# Designing a minibinder against a *Tieghemostelium lacteum* glutathione-dependent formaldehyde-activating protein

The binder covers a two-part surface on this *Tieghemostelium lacteum* protein. One part is a helical stretch near the N-terminus, running from hydrophobic side chains to acidic ones. The other is a patch of strands and loops rich in aromatic residues.

Target sequence: MFEIHFNKHLLQTFKMSTTEDQQKQQLKTYNGSCHCKAITYEAEMDLSQGTGKCNCSICFKSRNWIAFIKDVNQFKLLTGKEMLGNYQFGKKTCTHHFCKACGVRVYLYGNMGNFDFICLNVPTIDNLSQKEFSELTIKCSNGASDDFYNQPEFFSHL

Starting binder, 82 residues in a three-helix fold: DKLIRVLLKVLALVERIRRNSWFMIPLKIKKEFLEDIDSYYKILKKFKKKTKDKEDIELIEAAMLQLKILKEKVEDMPYYNQ

All structures and binding effects here are computed, not measured, and may be mistaken. Each round makes substitutions in the reference, the best design so far.

## Round 1: Met24Tyr + Ala63Phe + Asp76Glu

Binder Met24 lies against target Phe68, Met112, Phe115 and Phe117. Binder Ala63 touches target Phe14, and binder Asp76 pairs with target Lys70.

The variant is expected to be a far weaker binder, and no reliable complex emerges. The added rings may crowd occupied sites, though no single substitution can be blamed.

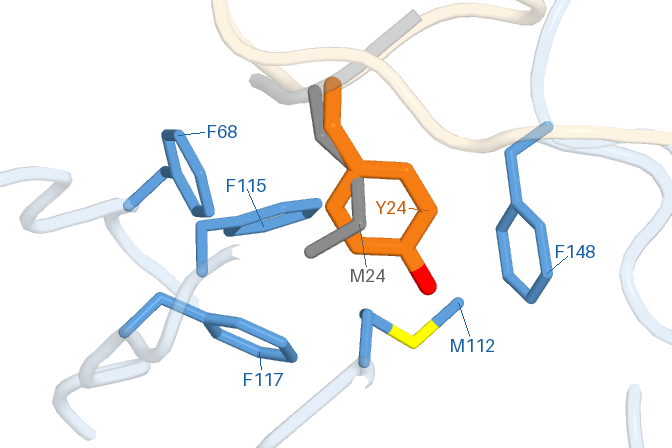
Met24Tyr beside target Phe68, Met112, Phe115 and Phe117, with the old side chain gray, the new one orange and target residues blue. Each close-up shows one of several predicted models, with close polar atoms joined by dashes; the text follows the consensus of the predictions, so the two can differ.

## Round 2: Ile4Met + Trp22Gly + Gln66Ile

Binder Ile4 touches target Phe6. The binder's loop residue Trp22 spans target Gln49 through Gly52, Ile66, Phe68 and Lys139, while its Gln66, in helix 3, hydrogen-bonds to target Ser17, Thr18 and Asp21.

A much weaker binder is predicted, without a dependable placement. Losing the broad indole ring is a plausible contributor.

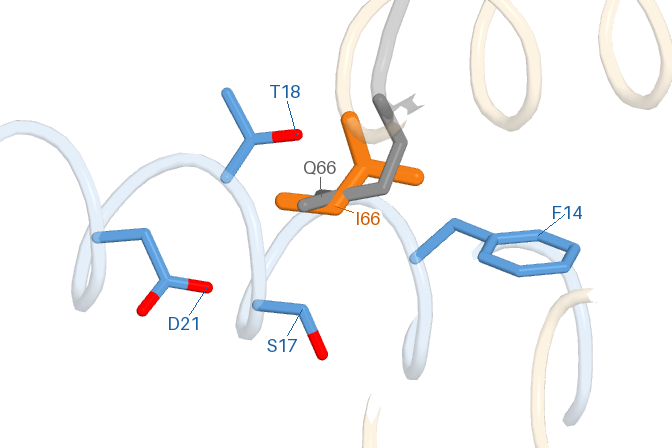
Gln66Ile with target Phe14, Ser17, Thr18 and Asp21.

## Round 3: Ser21Trp + Trp22Asp

Binder Ser21 only grazes target Gln49, next door to the extensively packed Trp22.

Expected binding is far weaker, and the docking is uncertain. A small, charged aspartate probably cannot replace the ring, and a tryptophan one position earlier does not appear to compensate.

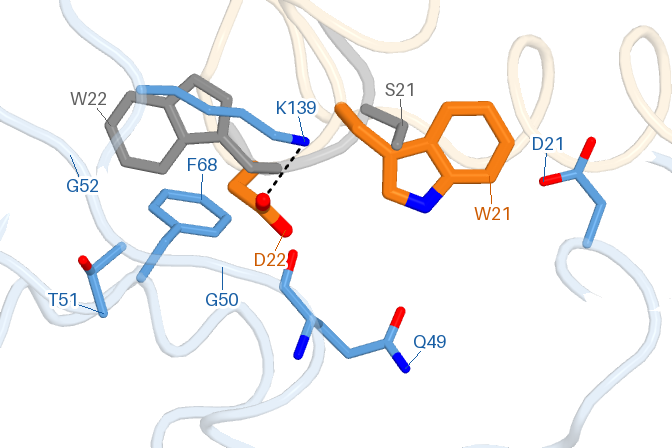
Ser21Trp and Trp22Asp with target Gln49 through Gly52, Phe68 and Lys139.

## Round 4: Val10Ile + Arg19Ile

In binder helix 1, Val10 touches target Phe14, and Arg19 rests against the similarly charged target Lys139.

This design is expected to bind about as well as the reference, which stays. Both isoleucines keep their predecessors' partners, and removing the like-charge pairing brings no evident gain.

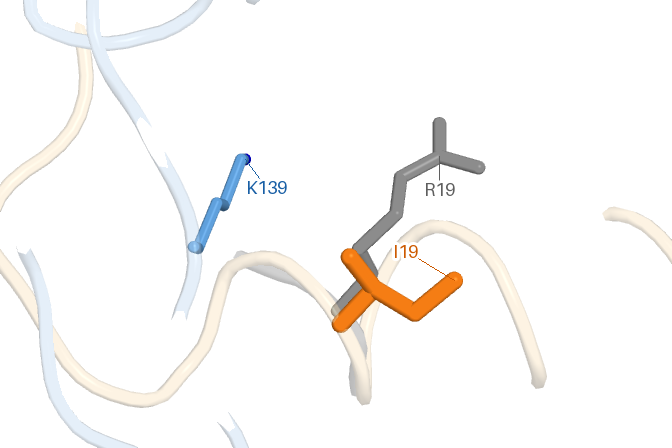
Arg19Ile with target Lys139.

## Round 5: Arg18Asn + Trp22Phe + Leu59Val

Binder Arg18 forms salt bridges with target Glu20 and Asp21, and Trp22 covers the strand patch. In binder helix 3, Leu59 meets target Asn7, Leu10 and Leu11.

The result is expected to be a weaker binder. Asn18 has no lasting contact, Phe22 reaches only target Gly50 through Gly52, and Val59 touches target Leu11 and Phe14. Each side chain is smaller, so lost reach and charge pairing are likely causes.

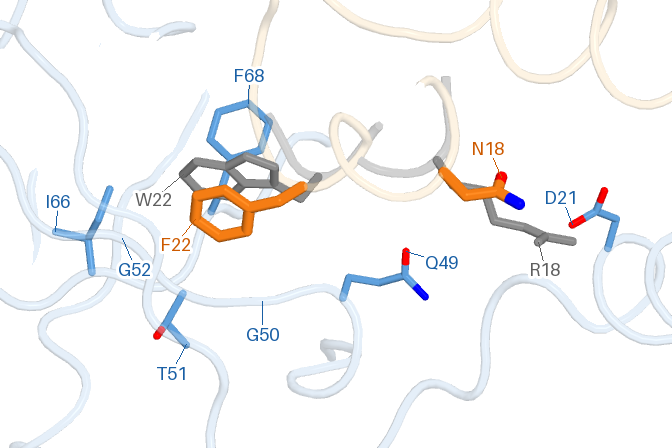
Trp22Phe and Arg18Asn with target Asp21, Gly50 through Gly52 and Phe68.

## Round 6: Arg18His + Trp22Gly

These substitutions replace the binder arginine facing target Glu20 and Asp21 and the tryptophan lying across target Gln49 through Gly52.

Again the prediction is a weaker binder. His18 hydrogen-bonds to target Asp21 but makes no salt bridge, and Gly22 hardly reaches the target. Both losses may matter. A complex is still modelled, so Trp22Gly alone probably does not explain round 2.

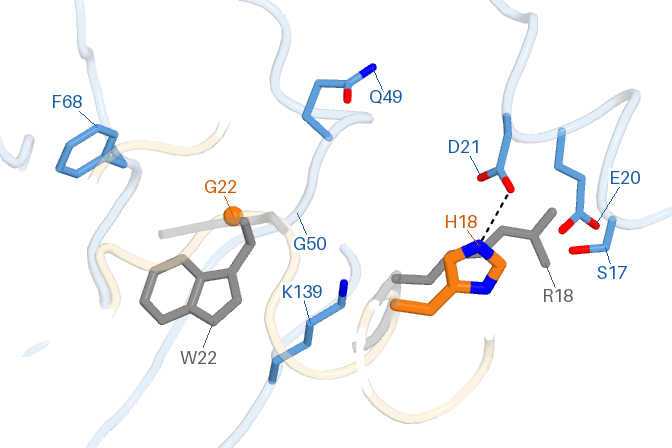
Trp22Gly and Arg18His with target Glu20, Asp21, Gln49 and Phe68.

## Round 7: Leu8Phe + Pro78His

Binder Leu8 touches target Phe6. Pro78, in the binder's tail, sits against target Phe68, Lys70 and Phe115.

Predicted binding is essentially unchanged, and the reference is kept. Both new rings retain these partners, and His78 adds a hydrogen bond to the backbone of target Lys70. Lost contacts with target Leu10 and Met112 may offset it.

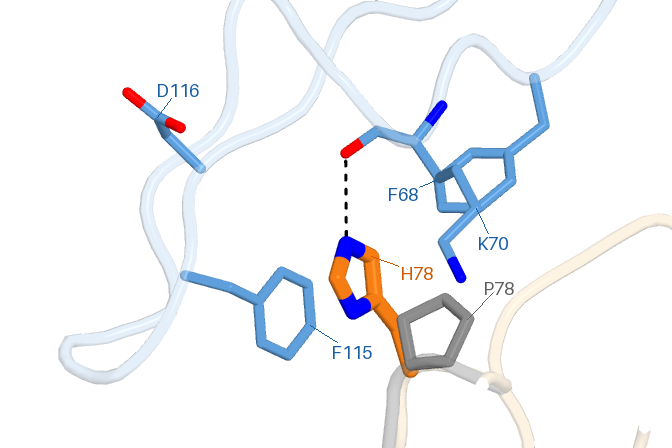
Pro78His with target Phe68, Lys70 and Phe115.

## Round 8: Glu15Lys + Ser21Glu + Gln66Leu

Binder Glu15 has no stable target contact, and Ser21 brushes target Gln49. Binder Gln66 lies on target Phe14 and hydrogen-bonds to target Ser17, Thr18 and Asp21.

The variant is expected to be a stronger binder and becomes the reference, carrying all three substitutions forward. Binder Leu66 gives up the hydrogen bonds and nestles against target Phe14, Ser17 and Thr18. Binder Lys15 makes no steady contact, and Glu21 sits near the like-charged target Asp21.

Nonpolar packing at 66 is a plausible source of the gain, since burying an amide costs it its bonds to water. It is not isolated, however, and isoleucine here belonged to the much weaker prediction of round 2.

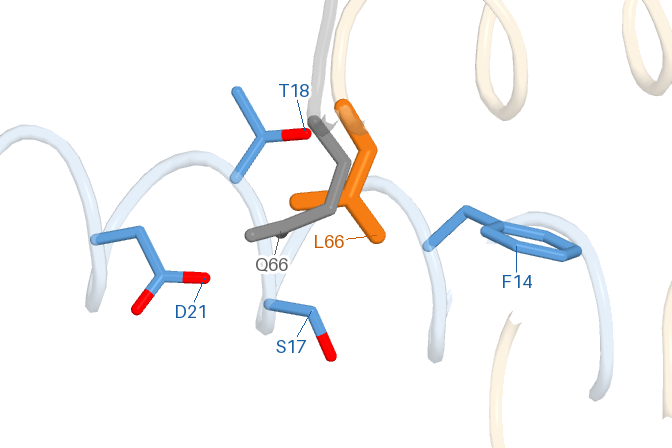
Gln66Leu with target Phe14, Ser17, Thr18 and Asp21.

## Round 9: Ile4Val + Glu21Pro + Phe33Leu

Binder Ile4 contacts target Phe6, Glu21 lies near target Asp21, and Phe33, in helix 2, skims target Tyr149.

A weaker binder is expected. Val4 keeps its partner, Pro21 meets target Lys139, and Leu33 loses contact. Binder Arg19 also loses a backbone hydrogen bond to target Lys139, so proline may reshape the loop, but the contacts give no clear explanation.

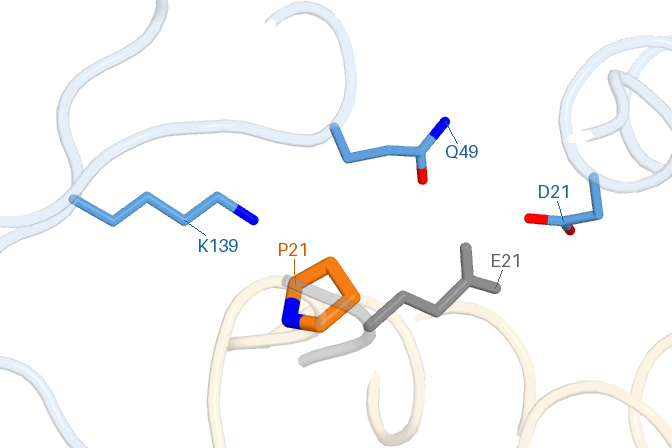
Glu21Pro with target Asp21, Gln49 and Lys139.

## Round 10: Leu59Lys + Leu70Ile

Binder Leu59 packs against target Asn7, Leu10 and Leu11, while binder Leu70 has only marginal contact with target Asp21.

This pair is predicted to make a weaker binder. Lys59 hydrogen-bonds to target Asn7 but leaves target Leu10, and Ile70 remains peripheral. The new bonds probably fail to repay the cost of placing a charge beside hydrophobic residues.

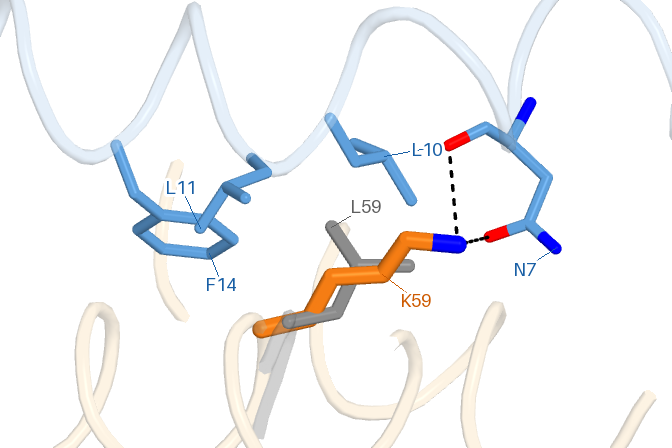
Leu59Lys with target Asn7, Leu10, Leu11 and Phe14.

## Round 11: Pro26Trp + Tyr80Asp

Binder Pro26 rests on target Tyr149. Binder Tyr80 touches target Met112 and Phe148 and hydrogen-bonds to the latter's backbone.

Expected binding falls sharply, leaving no trustworthy arrangement. Tryptophan may be too bulky at 26, and Asp80 would trade ring packing for a negative charge near target Asp146 and Asp147.

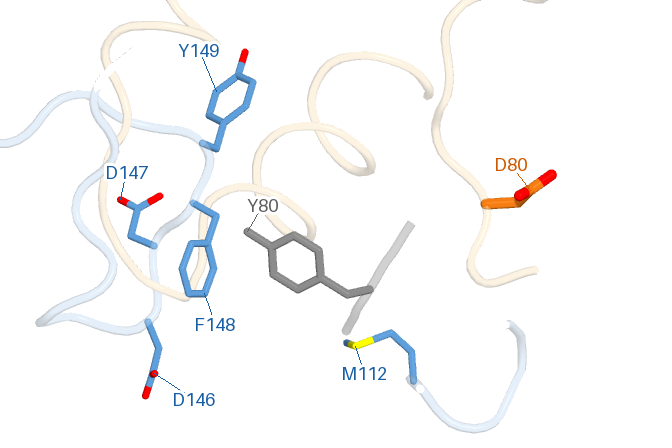
Tyr80Asp, laid onto the earlier design's pose, with target Met112 and Asp146 through Tyr149.

## Round 12: Val14Arg + Leu59Ile

Binder Val14, in helix 1, scarcely reaches target Asp21. Binder Leu59 sits on target Asn7, Leu10 and Leu11.

Together these are expected to give a stronger binder, and both enter the reference. Arg14 lies along target Ser17 and forms salt bridges with target Glu20 and Asp21. Ile59 exchanges target Leu10 for Phe14. A long cation suits the acidic pair, and isoleucine keeps leucine's size and nonpolar character, so either could contribute.

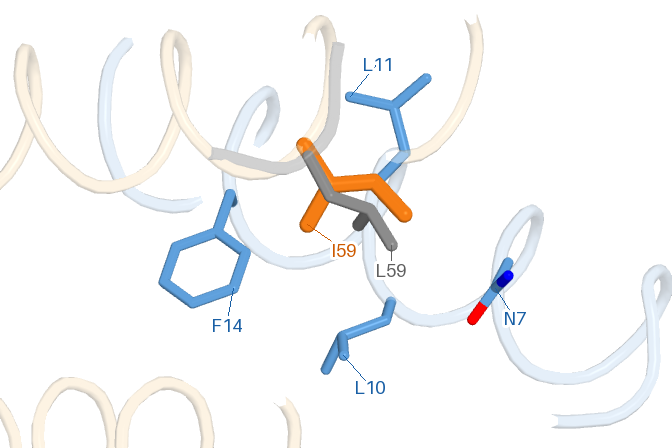
Leu59Ile with target Asn7, Leu10, Leu11 and Phe14.

## Round 13: Phe23Met + Leu65Asn + Pro78Gln

Binder Phe23 bridges target Phe68 and Phe148, and binder Leu65 touches target Thr18. Binder Pro78 meets target Phe68, Lys70 and Phe115.

The expectation is a weaker binder. Met23 loses target Phe148, Gln78 loses target Phe68, and Asn65 only grazes target Thr18. Thinner nonpolar packing across these sites is the likely cost.

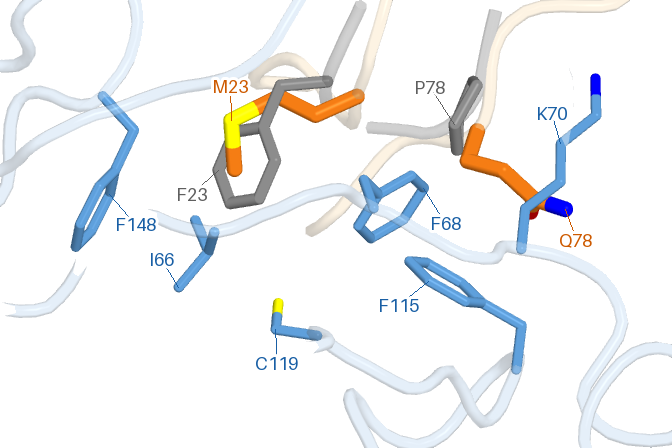
Pro78Gln and Phe23Met with target Phe68, Lys70, Phe115 and Phe148.

## Round 14: Leu7Ala + Phe23Met + Met24Pro

Binder Leu7 covers target Leu10 and Phe14. In the binder loop, Phe23 joins target Phe68 and Phe148, and Met24 extends to target Phe117.

Binding is predicted to weaken. Ala7 loses target Leu10, and Pro24 falls short of target Phe117. Met23 now keeps target Phe148 but not Phe68, suggesting that methionine cannot span both rings.

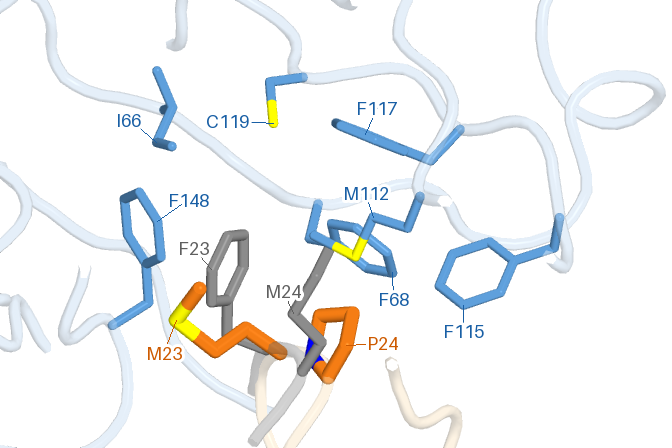
Met24Pro and Phe23Met with target Phe68, Met112, Phe115, Phe117 and Phe148.

## Round 15: Arg14His + Met24Pro

Binder Arg14 pairs with target Glu20 and Asp21. Binder Met24 fills the space among target Phe68, Met112, Phe115 and Phe117.

This variant, too, is expected to be a weaker binder. His14 hydrogen-bonds to target Asp21 without the salt bridges, and Pro24 again misses target Phe117. Reduced charge and reach may both count.

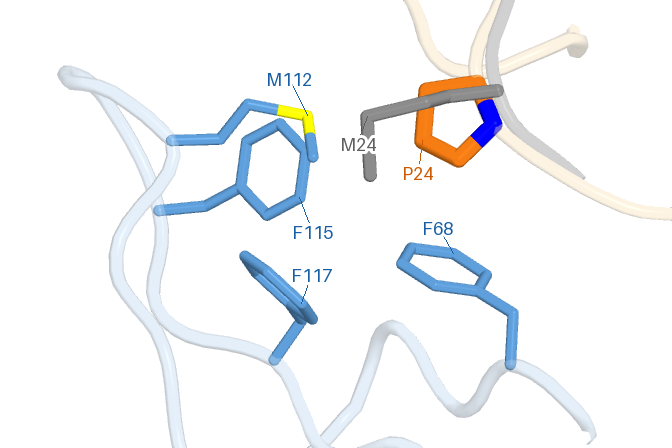
Met24Pro with target Phe68, Met112, Phe115 and Phe117.

## Round 16: Asp1Ser + Phe23Asn

Asp1, at the binder's N-terminus, has no persistent target contact, whereas binder Phe23 lies against target Phe68 and Phe148.

The design is expected to be a weaker binder. Ser1 also makes no steady contact, and Asn23 hardly meets either ring. That points to position 23, where a small polar amide probably cannot reproduce aromatic packing.

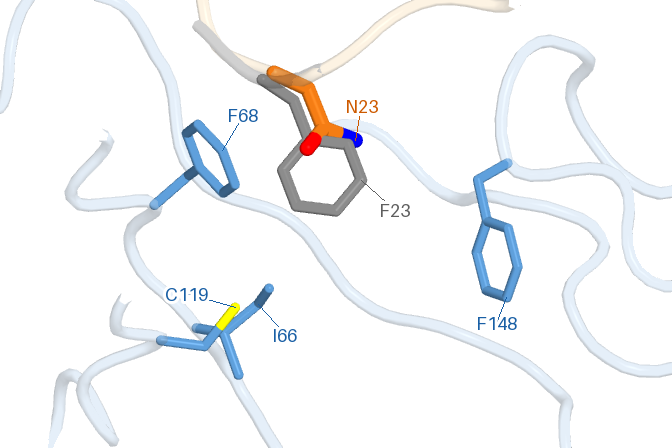
Phe23Asn with target Ile66, Phe68, Cys119 and Phe148.

## The final design

The best design comes from round 12 and carries Val14Arg + Glu15Lys + Ser21Glu + Leu59Ile + Gln66Leu. It is expected to be a far stronger binder than the start, and its interface is modelled with confidence.

Final sequence: DKLIRVLLKVLALRKRIRRNEWFMIPLKIKKEFLEDIDSYYKILKKFKKKTKDKEDIEIIEAAMLLLKILKEKVEDMPYYNQ

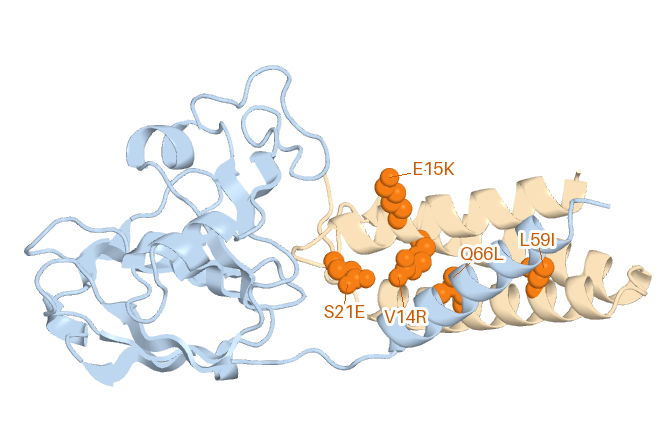
The final complex, with the target pale blue, the binder pale orange and side chains that differ from the start as orange spheres.

## What this target wants

On the strand-and-loop patch, the predictions favor a large nonpolar binder loop: Trp22 across target Gln49 through Gly52, Phe23 between target Phe68 and Phe148, and Met24 reaching target Phe117. Binder Pro26 and Tyr80 flank this patch, and position 78 tolerates proline or histidine.

Along the target helix, they favor aliphatic binder residues, Leu7, Ile59 and Leu66, around target Phe14, with binder Arg14 and Arg18 facing target Glu20 and Asp21.

Since the substitutions come in groups, individual preferences remain inferences. The predictions argue against smaller or polar residues at binder positions 22 to 24, shortening either arginine, and placing charge at 59 or 80. Added rings at 24, 26 or 63 are also suspect, and new hydrogen bonds do not reliably make up for lost packing.